# What Does This TonB-Domain Surface Ask of a Nanobody?

The target is a TonB C-terminal domain-containing protein from Verrucomicrobiae.

Target sequence: MDIPRFGRRGKFSDDEDDPLGAGDAAEPPVPTLKTQPIYPSALLKKSIGGKVLVTAVVNVSGQVVKATIKQSSGQNDLDKAAVQAVLKWKFKPGKKNGKPVQATCLIPYTFEVKKN

Starting nanobody, the first reference: QVQLVESGGGLVQAGGSLRLACIASGRTSNIAVMAWFRQAPGKEREFVAAILLFGRKTYYGESVKGRFTISRDNAKNTVYLQMNRLKPEDTAVYFCAAADYWFGRPSGPKRYEFWGQGTQVTVSS

Predicted complex (target, then binder):
């Protein structure tokens, strides 16, 4: 742990996105395959977009074994597309003290329709 | 691919201020975090500040807390570092860094995938 969290009594925000599992000797998981979500056709035709933040659990083999919505776009189909894409990501696993460890990552996607 | 270009470095007297900018280009729509690091000659790279681009939470290294402010431009892919009350020990090359995913503490340089070439800040006594 780089900075004790309890020393932050003067902070007005506490970010649950800062996992404590990394440790001092930890190496981060490194993406080796990044997948883009499939834009749902009905929403694409209506130019309905949004931003999604997905929590991904990466196991000791570098596979994403769980993906959940941290911050919704407000559109279920965009959220589902983002989760499906994140589940296909591959990583070189994170390490702590030279051993592979499970890690939690946050992966954002932005759905927007580009103009011709 | 994301490219980062820093600007705003220079020579300033102790007690002065500078504002650095980092402009991101390329596939920027999915950047999760941007950060500033610095490296003085003969020293290891030091975390300065970071901002999560989803949720806008900011983080600061202890040596700069209260003096430096990281911020973003909503209309541009640009992150700023406002540096106030500069000290000679702030002299360093300042690097912008970014990643399109976020893991753990923002202070670790290995978690950042994209790096700028750096801009020199020199604070004279």
């Amino acid at each position: 742990m780089d900075i004790p969290r309890f020393g932050r009594r003067g902070k007005f925000s506490d970010d649950e996105d800062d996992p404590l599992g990394a440790g001092d000797a930890a190496e981060p998981p490194v993406p080796t395959l990044k997948t883009q979500p499939i834009y749902p056709s009905a929403l694409l035709k209506k130019s309905i977009g949004g931003k999604v933040l997905v929590t991904a659990v990466v196991n000791v083999s570098g596979q994403v074994v769980k993906a959940t919505i941290k911050q919704s776009s407000g559109q279920n189909d965009l959220d589902k597309a983002a989760v499906q894409a994140v589940l296909k990501w591959k990583f070189k696993p994170g390490k702590k003290n030279g051993k592979p460890v499970q890690a939690t990552c946050l992966i954002p996607y932005t759905f927007e329709v580009k103009k011709n | 691919q994301v490219q980062l270009v820093e600007s705003g470095g220079g020579l300033v007297q102790a007690g002065g201020s500078l504002r650095l900018a980092c402009i991101a280009s390329g596939r920027t729509s999915n950047i999760a975090v941007m950060a500033w690091f610095r490296q003085a000659p003969g020293k290891e790279r030091e975390f300065v500040a970071a901002i999560l681009l989803f949720g806008r939470k900011t983080y600061y290294g202890e040596s700069v807390k209260g003096r430096f402010t990281i911020s973003r431009d909503n209309a541009k892919n640009t992150v700023y570092l406002q540096m106030n009350r500069l000290k000679p020990e702030d002299t360093a090359v300042y690097f912008c860094a970014a990643a399109d995913y976020w893991f753990g503490r923002p202070s670790g340089p290995k978690r950042y995938e994209f790096w700028g070439q750096g801009t020199q800040v020199t604070v004279s006594s």

Every structure and effect below is computed, judged from how the modelled interfaces score, and none is measured by experiment.

## 1. I31F, Y101R and E113G

Numbering runs sequentially along each chain. In the binder's CDR3, Tyr101 hydrogen-bonds to the backbone of the target's Pro29 and packs on the target's Pro31, Phe91 and Cys105. Glu113, also in CDR3, forms a salt bridge with the target's Lys34. Ile31, in CDR1, only grazes the target's Pro108. If I31F, Y101R and E113G were the only differences from the reference, would binding remain the same?

Prediction: No, it would decrease, and by a large margin. The model no longer settles on a trustworthy placement, so no new contacts can be read. A likely reason is that an aromatic ring and a negative charge facing Lys34 vanish together, though their shares cannot be separated. The reference stays as it was.

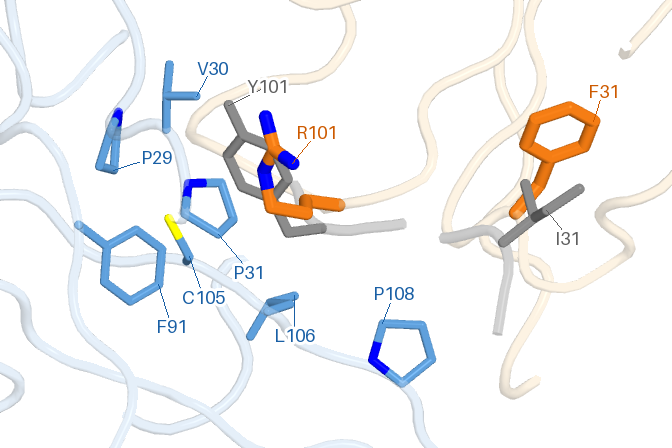
Close-up of Y101R and I31F, with old side chains in gray, new ones in orange and target residues, including Pro29, Pro31, Phe91 and Cys105, in blue. Each close-up shows one of several predicted models, with close polar atoms joined by dashes; a bond that most other predictions lack is treated as absent in the text.

## 2. W102M

Trp102 sits mid-CDR3. Its side chain packs on the target's Pro19 and Leu106, and its backbone hydrogen-bonds to the backbone of Leu106. Methionine is slimmer and flexible, with no ring. Would the W102M variant bind the target less well than the reference?

Prediction: No, it would bind better. Met102 keeps the backbone hydrogen bond but loses the side-chain packing, and the binder's Asp100 no longer packs on the target's Lys34. The whole placement shifts a little. These contacts do not explain the gain. W102M joins the reference.

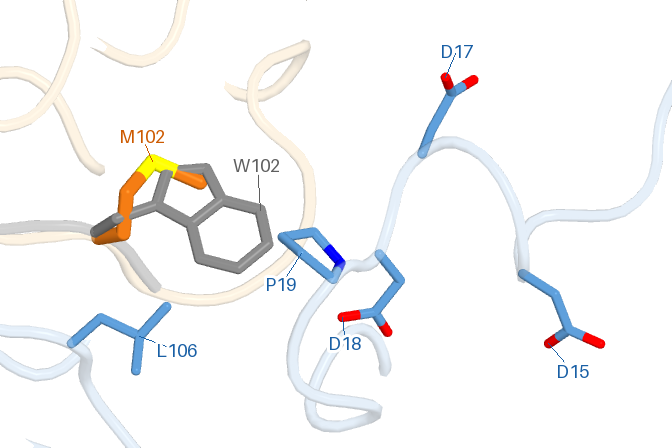
Close-up of W102M, with the target's Pro19 and Leu106 among the residues drawn.

## 3. R27S and R105I

Arg27, in CDR1, only brushes the target's Gln36. Arg105, in CDR3, packs on the target's Asp18, a residue of opposite charge. Both substitutions remove a positive charge from the binder. Up, down or flat: binding after R27S and R105I?

Prediction: Up. Ser27 has no steady contact with the target, and Ile105 barely reaches Asp18. Elsewhere, the binder's Tyr101 now also packs on the target's Pro29. That added contact may help, but it is an inference, and the two substitutions are not separated. Both are carried forward.

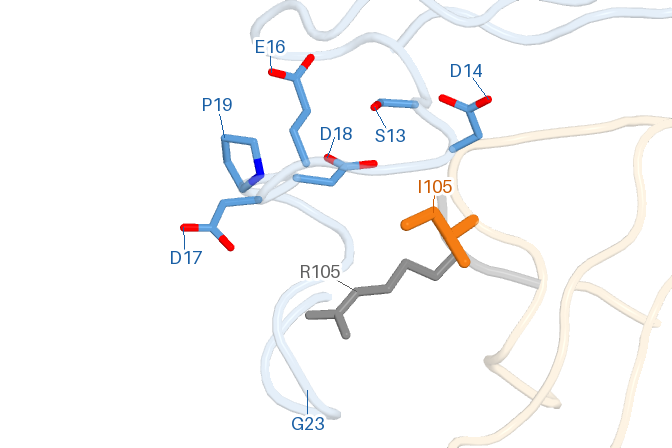
Close-up of R105I, with the target's Asp14, Asp17 and Asp18 among the residues drawn.

## 4. F103W and G108N

In the reference, Phe103 of CDR3 packs on the target's Leu20, Pro28, Pro29, Ala103 and Cys105. Gly108, further along the loop, has no steady contact. One substitution enlarges an aromatic side chain; the other gives a bare glycine a polar side chain. Do F103W and G108N compromise binding relative to the reference?

Prediction: Yes, they compromise it severely. Yet Trp103 packs on the target's Ala22, Ala26, Glu27, Pro28, Pro29 and Cys105, and Asn108 lightly touches Ala26. The contacts alone do not explain the drop, and neither substitution can be singled out. The reference is unchanged.

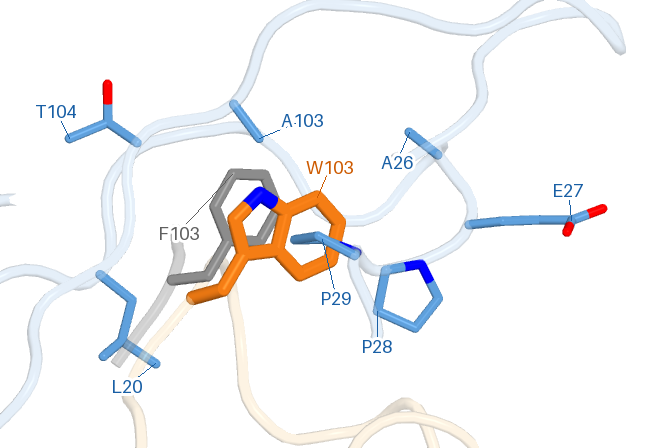
Close-up of F103W, with the target's Ala26, Glu27, Pro28 and Pro29 among the residues drawn.

## 5. M102W, F103W and R111Q

Met102 holds the target's Leu106 through a backbone-to-backbone hydrogen bond. Phe103 packs as in the previous step. Arg111, late in CDR3, packs on the target's Pro28. Here tryptophan returns at 102, F103W is tried in new company, and a positive charge gives way to a neutral amide. If these three were the only differences from the reference, would binding remain the same?

Prediction: No, it would increase. Trp102 keeps the backbone bond and packs on Leu106. Trp103 packs on the target's Ala26, Glu27, Pro28 and Pro29, while Gln111 only skims Pro28. The binder's Lys110 gains a salt bridge with Glu27. That pairing of opposite charges may contribute, though the three substitutions share the credit. All three are carried forward.

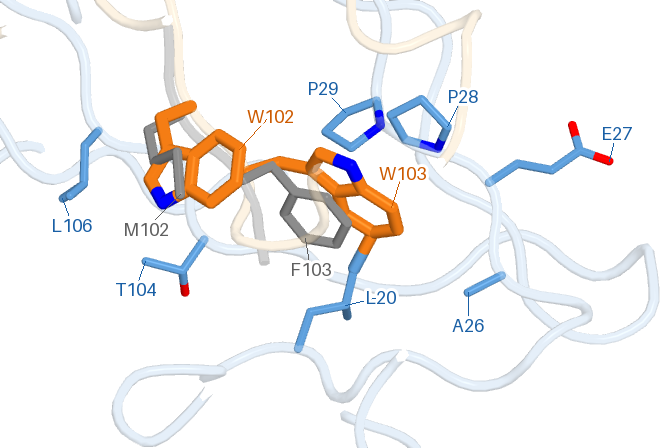
Close-up of F103W and M102W, with the target's Glu27, Pro28, Pro29 and Leu106 among the residues drawn.

## 6. I105T

Ile105 of CDR3 now lies lightly against the target's Ala26. Threonine is similar in shape but carries a hydroxyl. Would the I105T variant bind the target less well than the reference?

Prediction: Yes, less well. Thr105 has no steady contact. Trp102 gains packing on the target's Leu53, and Gln111 on Pro28, but neither makes up the loss. The likely reason is polarity: threonine is less at ease than isoleucine beside an apolar surface. The reference keeps Ile105.

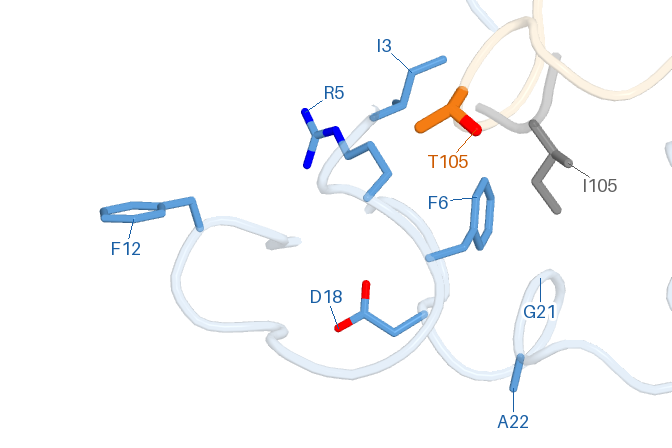
Close-up of I105T, with the target's Phe6, Phe12 and Ala22 among the residues drawn.

## 7. N30S

Asn30, in CDR1, packs on the target's Tyr109, and its side chain hydrogen-bonds to the backbone of Thr110. Serine is also polar, but shorter. Up, down or flat: binding after N30S?

Prediction: Down. Ser30 does no more than graze the target's Pro108. The binder's Asp100 also stops packing on Lys34, while Gln111 gains packing on Pro28. The likely reason is size: serine seems too short to replace the contacts asparagine makes. Asn30 stays in the reference.

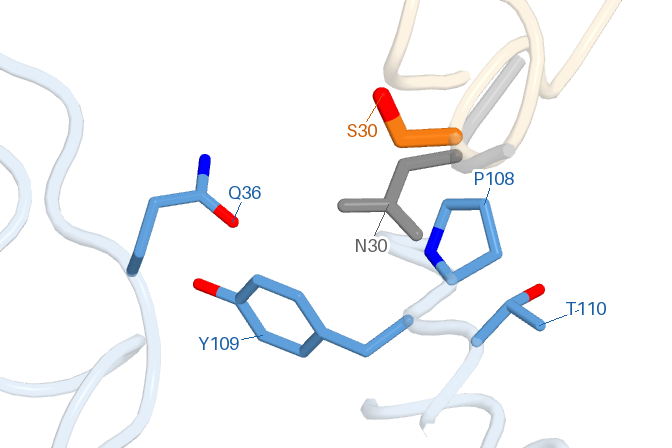
Close-up of N30S, with the target's Pro108, Tyr109 and Thr110 among the residues drawn.

## 8. W103V

Trp103 packs across the target's Ala26, Glu27, Pro28 and Pro29. Valine is apolar too, but far smaller and without a ring. Does W103V compromise binding relative to the reference?

Prediction: Yes, it compromises it. Val103 packs on the target's Leu20, Pro29 and Cys105, giving up Ala26, Glu27 and Pro28. Trp102 gains packing on Leu53 and Gln111 on Pro28, without restoring the balance. The likely reason is the smaller apolar surface. The reference keeps Trp103.

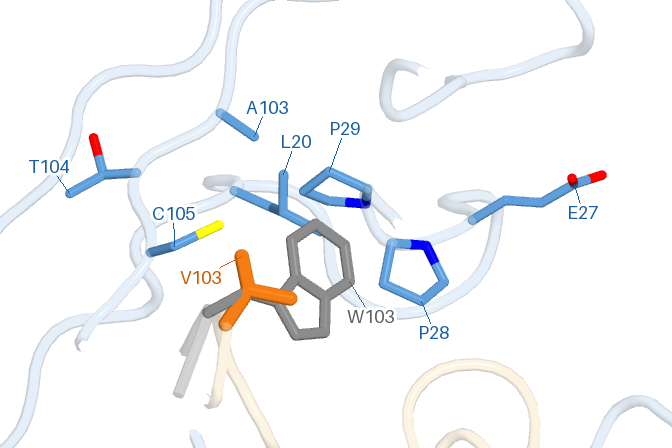
Close-up of W103V, with the target's Leu20, Glu27, Pro28 and Pro29 among the residues drawn.

## 9. Y101I, W102I and P106A

All three positions lie in CDR3. Tyr101 hydrogen-bonds to the backbone of the target's Pro29 and packs on Pro29, Pro31, Phe91 and Cys105. Trp102 packs on Leu106 and bonds to it backbone to backbone. Pro106 packs on the target's Phe12. If these substitutions were the only differences from the reference, would binding remain the same?

Prediction: No, it would decrease greatly. Ile101 packs on the target's Pro31, Trp89, Cys105 and Ile107. Ile102 packs on Leu20 and Leu106 and keeps the backbone bond. Ala106 has no steady contact. The likely reason is the joint loss of two aromatic rings and the tyrosine hydroxyl, with no single culprit identified. The reference stands.

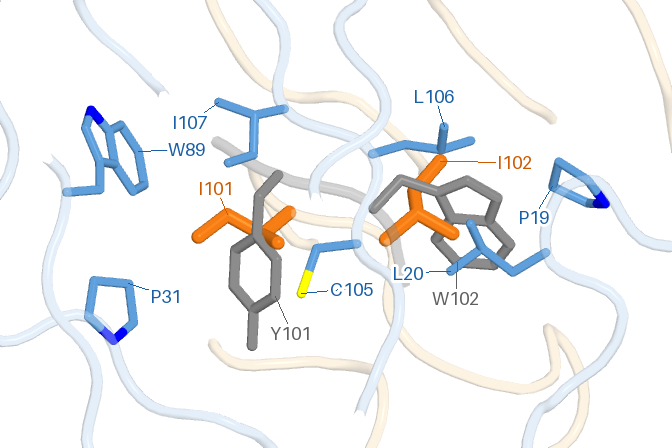
Close-up of Y101I and W102I, with the target's Pro31, Trp89, Leu106 and Ile107 among the residues drawn.

## 10. W102Y and W103V

The reference has neighboring tryptophans in CDR3: Trp102 against the target's Leu106, and Trp103 against Ala26, Glu27, Pro28 and Pro29. W103V returns, now beside W102Y, which keeps a ring and adds a hydroxyl. Would the W102Y and W103V variant bind the target less well than the reference?

Prediction: No, about as well. Tyr102 keeps both the packing and the backbone bond with Leu106. Val103 packs on Pro28, Pro29 and Cys105. The binder's Tyr101 loses its hydrogen bond to Pro29 and its packing on Pro29 and Phe91, but gains packing on Lys34 and Trp89; Asn30 gains packing on Pro108. These exchanges may offset one another. The reference is kept.

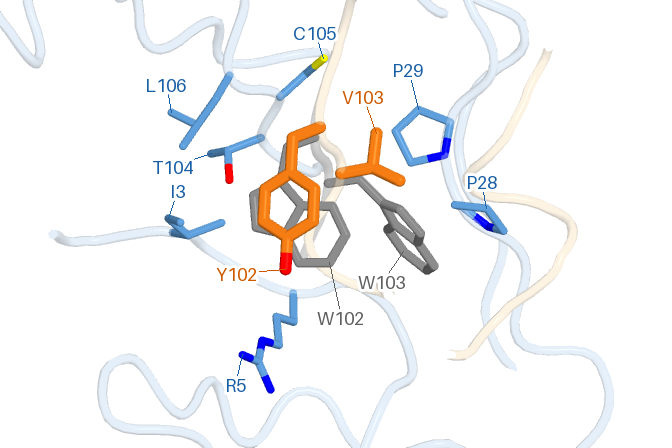
Close-up of W103V and W102Y, with the target's Pro28, Pro29, Cys105 and Leu106 among the residues drawn.

## 11. Y59R, W103R and K110H

Tyr59, in CDR2, packs on the target's Phe12. Trp103 covers Ala26, Glu27, Pro28 and Pro29. Lys110 forms a salt bridge with Glu27 and packs on Pro28. Up, down or flat: binding after Y59R, W103R and K110H?

Prediction: Down, and far down. No dependable placement emerges, so the new contacts are unknown. Two aromatic side chains become charged at once, which likely suits their apolar neighbors poorly, but the blame cannot be divided. The reference is unchanged.

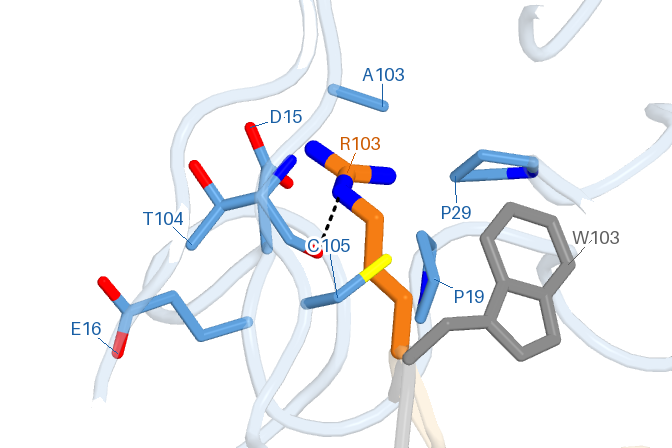
Close-up of W103R, with the target's Pro29, Ala103 and Cys105 among the residues drawn.

## 12. W103R and I105F

W103R returns with a different partner. Trp103 has the contacts just described, and Ile105 lies lightly against the target's Ala26. Do W103R and I105F compromise binding relative to the reference?

Prediction: Yes, they compromise it heavily. Arg103 packs on the target's Pro28, Pro29 and Cys105 and hydrogen-bonds to the backbone of Pro29. Phe105 packs on Leu20 and Pro28. Tyr101 loses its hydrogen bond to Pro29 and its packing on Pro29 and Phe91, but step 10 has the same losses without a penalty. A likelier reason is a charge replacing tryptophan's broad ring, though I105F may share the blame. The reference stays.

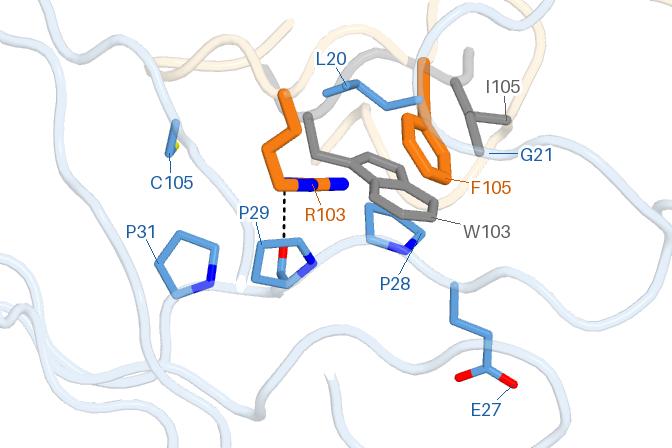
Close-up of W103R and I105F, with the target's Leu20, Pro28, Pro29 and Cys105 among the residues drawn.

## 13. F54R, Y101L and I105F

Phe54, in CDR2, packs on the target's Leu53. Tyr101 has its hydrogen bond to the backbone of Pro29 and its packing on Pro29, Pro31, Phe91 and Cys105. Ile105 touches Ala26 lightly. If these substitutions were the only differences from the reference, would binding remain the same?

Prediction: No, it would decrease by a wide margin. Arg54 makes many contacts: it packs on the target's Lys51 and Pro108 and hydrogen-bonds to Thr110 and to the backbones of Val52 and Tyr109. Leu101 packs only on Pro31 and Cys105, and Phe105 on Ala22. Asn30 gains packing on Pro108. Leucine's lack of a ring and hydroxyl is a likely factor, not an isolated one. None of the three is carried forward.

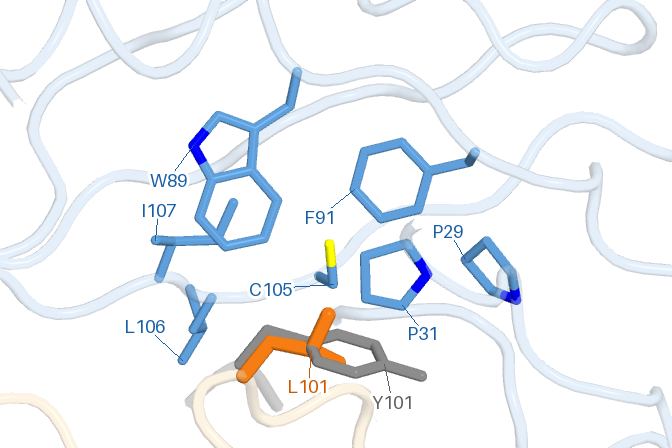
Close-up of Y101L, with the target's Pro29, Pro31, Phe91 and Cys105 among the residues drawn.

## 14. I31L, W102F and I105L

These are conservative exchanges. Ile31 grazes the target's Pro108, Trp102 packs on and backbone-bonds to Leu106, and Ile105 lightly touches Ala26. Would this variant bind the target less well than the reference?

Prediction: No, about as well. Leu31 and Leu105 keep the same light contacts, and Phe102 keeps the backbone bond without the steady packing. The likely reason is that all three side chains remain apolar. The reference is retained.

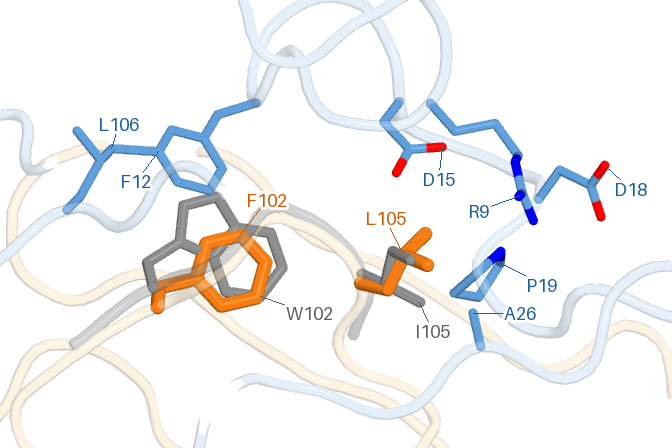
Close-up of W102F and I105L, with the target's Phe12, Ala26 and Leu106 among the residues drawn.

## 15. T58D

Thr58, in CDR2, has no steady contact with the target. Aspartate brings a negative charge. Up, down or flat: binding after T58D?

Prediction: Flat. Asp58 has no steady contact either, which probably explains why the charge matters so little. The reference keeps Thr58.

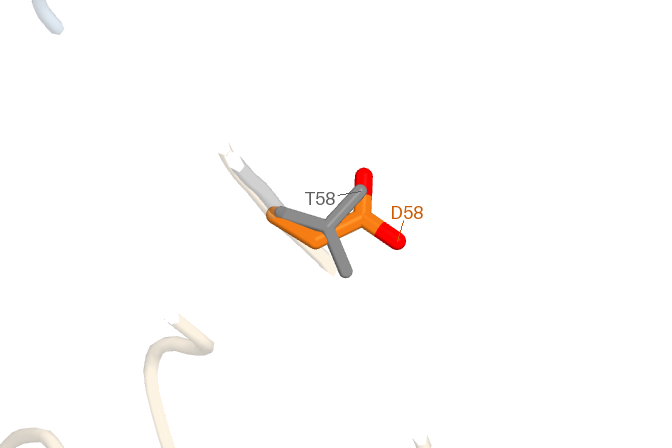
Close-up of T58D, where no target residue is close enough to be drawn.

## What this target wants from a binder

The overall best is the design reached at step 5. It differs from the start by R27S, F103W, R105I and R111Q, and is predicted to bind far better.

Final nanobody sequence: QVQLVESGGGLVQAGGSLRLACIASGSTSNIAVMAWFRQAPGKEREFVAAILLFGRKTYYGESVKGRFTISRDNAKNTVYLQMNRLKPEDTAVYFCAAADYWWGIPSGPKQYEFWGQGTQVTVSS

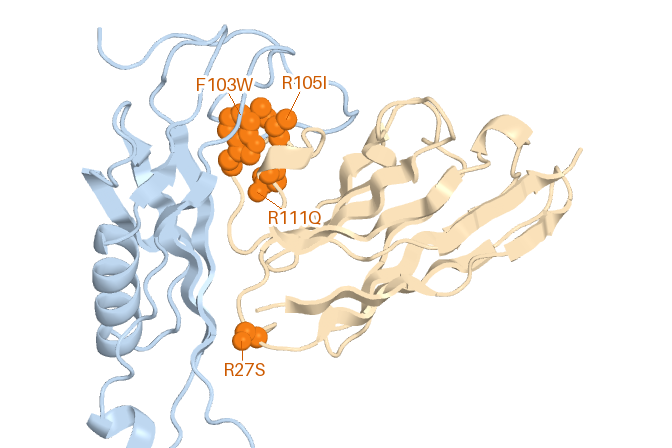
The whole final complex, with the target in pale blue, the binder in pale orange and the side chains that differ from the start as orange spheres.

The predictions favor a CDR3 that lays aromatic side chains on the target's apolar surface. At 101, keep tyrosine, which packs on Pro29, Pro31, Phe91 and Cys105; arginine, isoleucine and leucine all accompany large losses, though never alone. At 103, favor tryptophan over the Pro28 and Pro29 stretch. Valine alone costs binding, yet holds level beside W102Y, and arginine falls far in both its combinations. Even tryptophan fails alongside G108N, so company matters.

Position 102 is more forgiving: tryptophan, methionine, phenylalanine and tyrosine all appear in designs that hold or gain, and the backbone bond to Leu106 persists. At 105, choose a modest apolar side chain. Isoleucine serves, leucine is tolerated in company, threonine is worse, and phenylalanine appears only in combinations that fall far.

In CDR1, keep Asn30 for Tyr109 and the backbone of Thr110. Opposite charges also seem worth keeping: Asp100 and Glu113 face the target's Lys34, Lys110 faces Glu27, and Lys57 faces Asp14, although no step tests these pairs alone. Avoid placing positive charge at 101 or 103, and expect little from position 58, which lies clear of the target.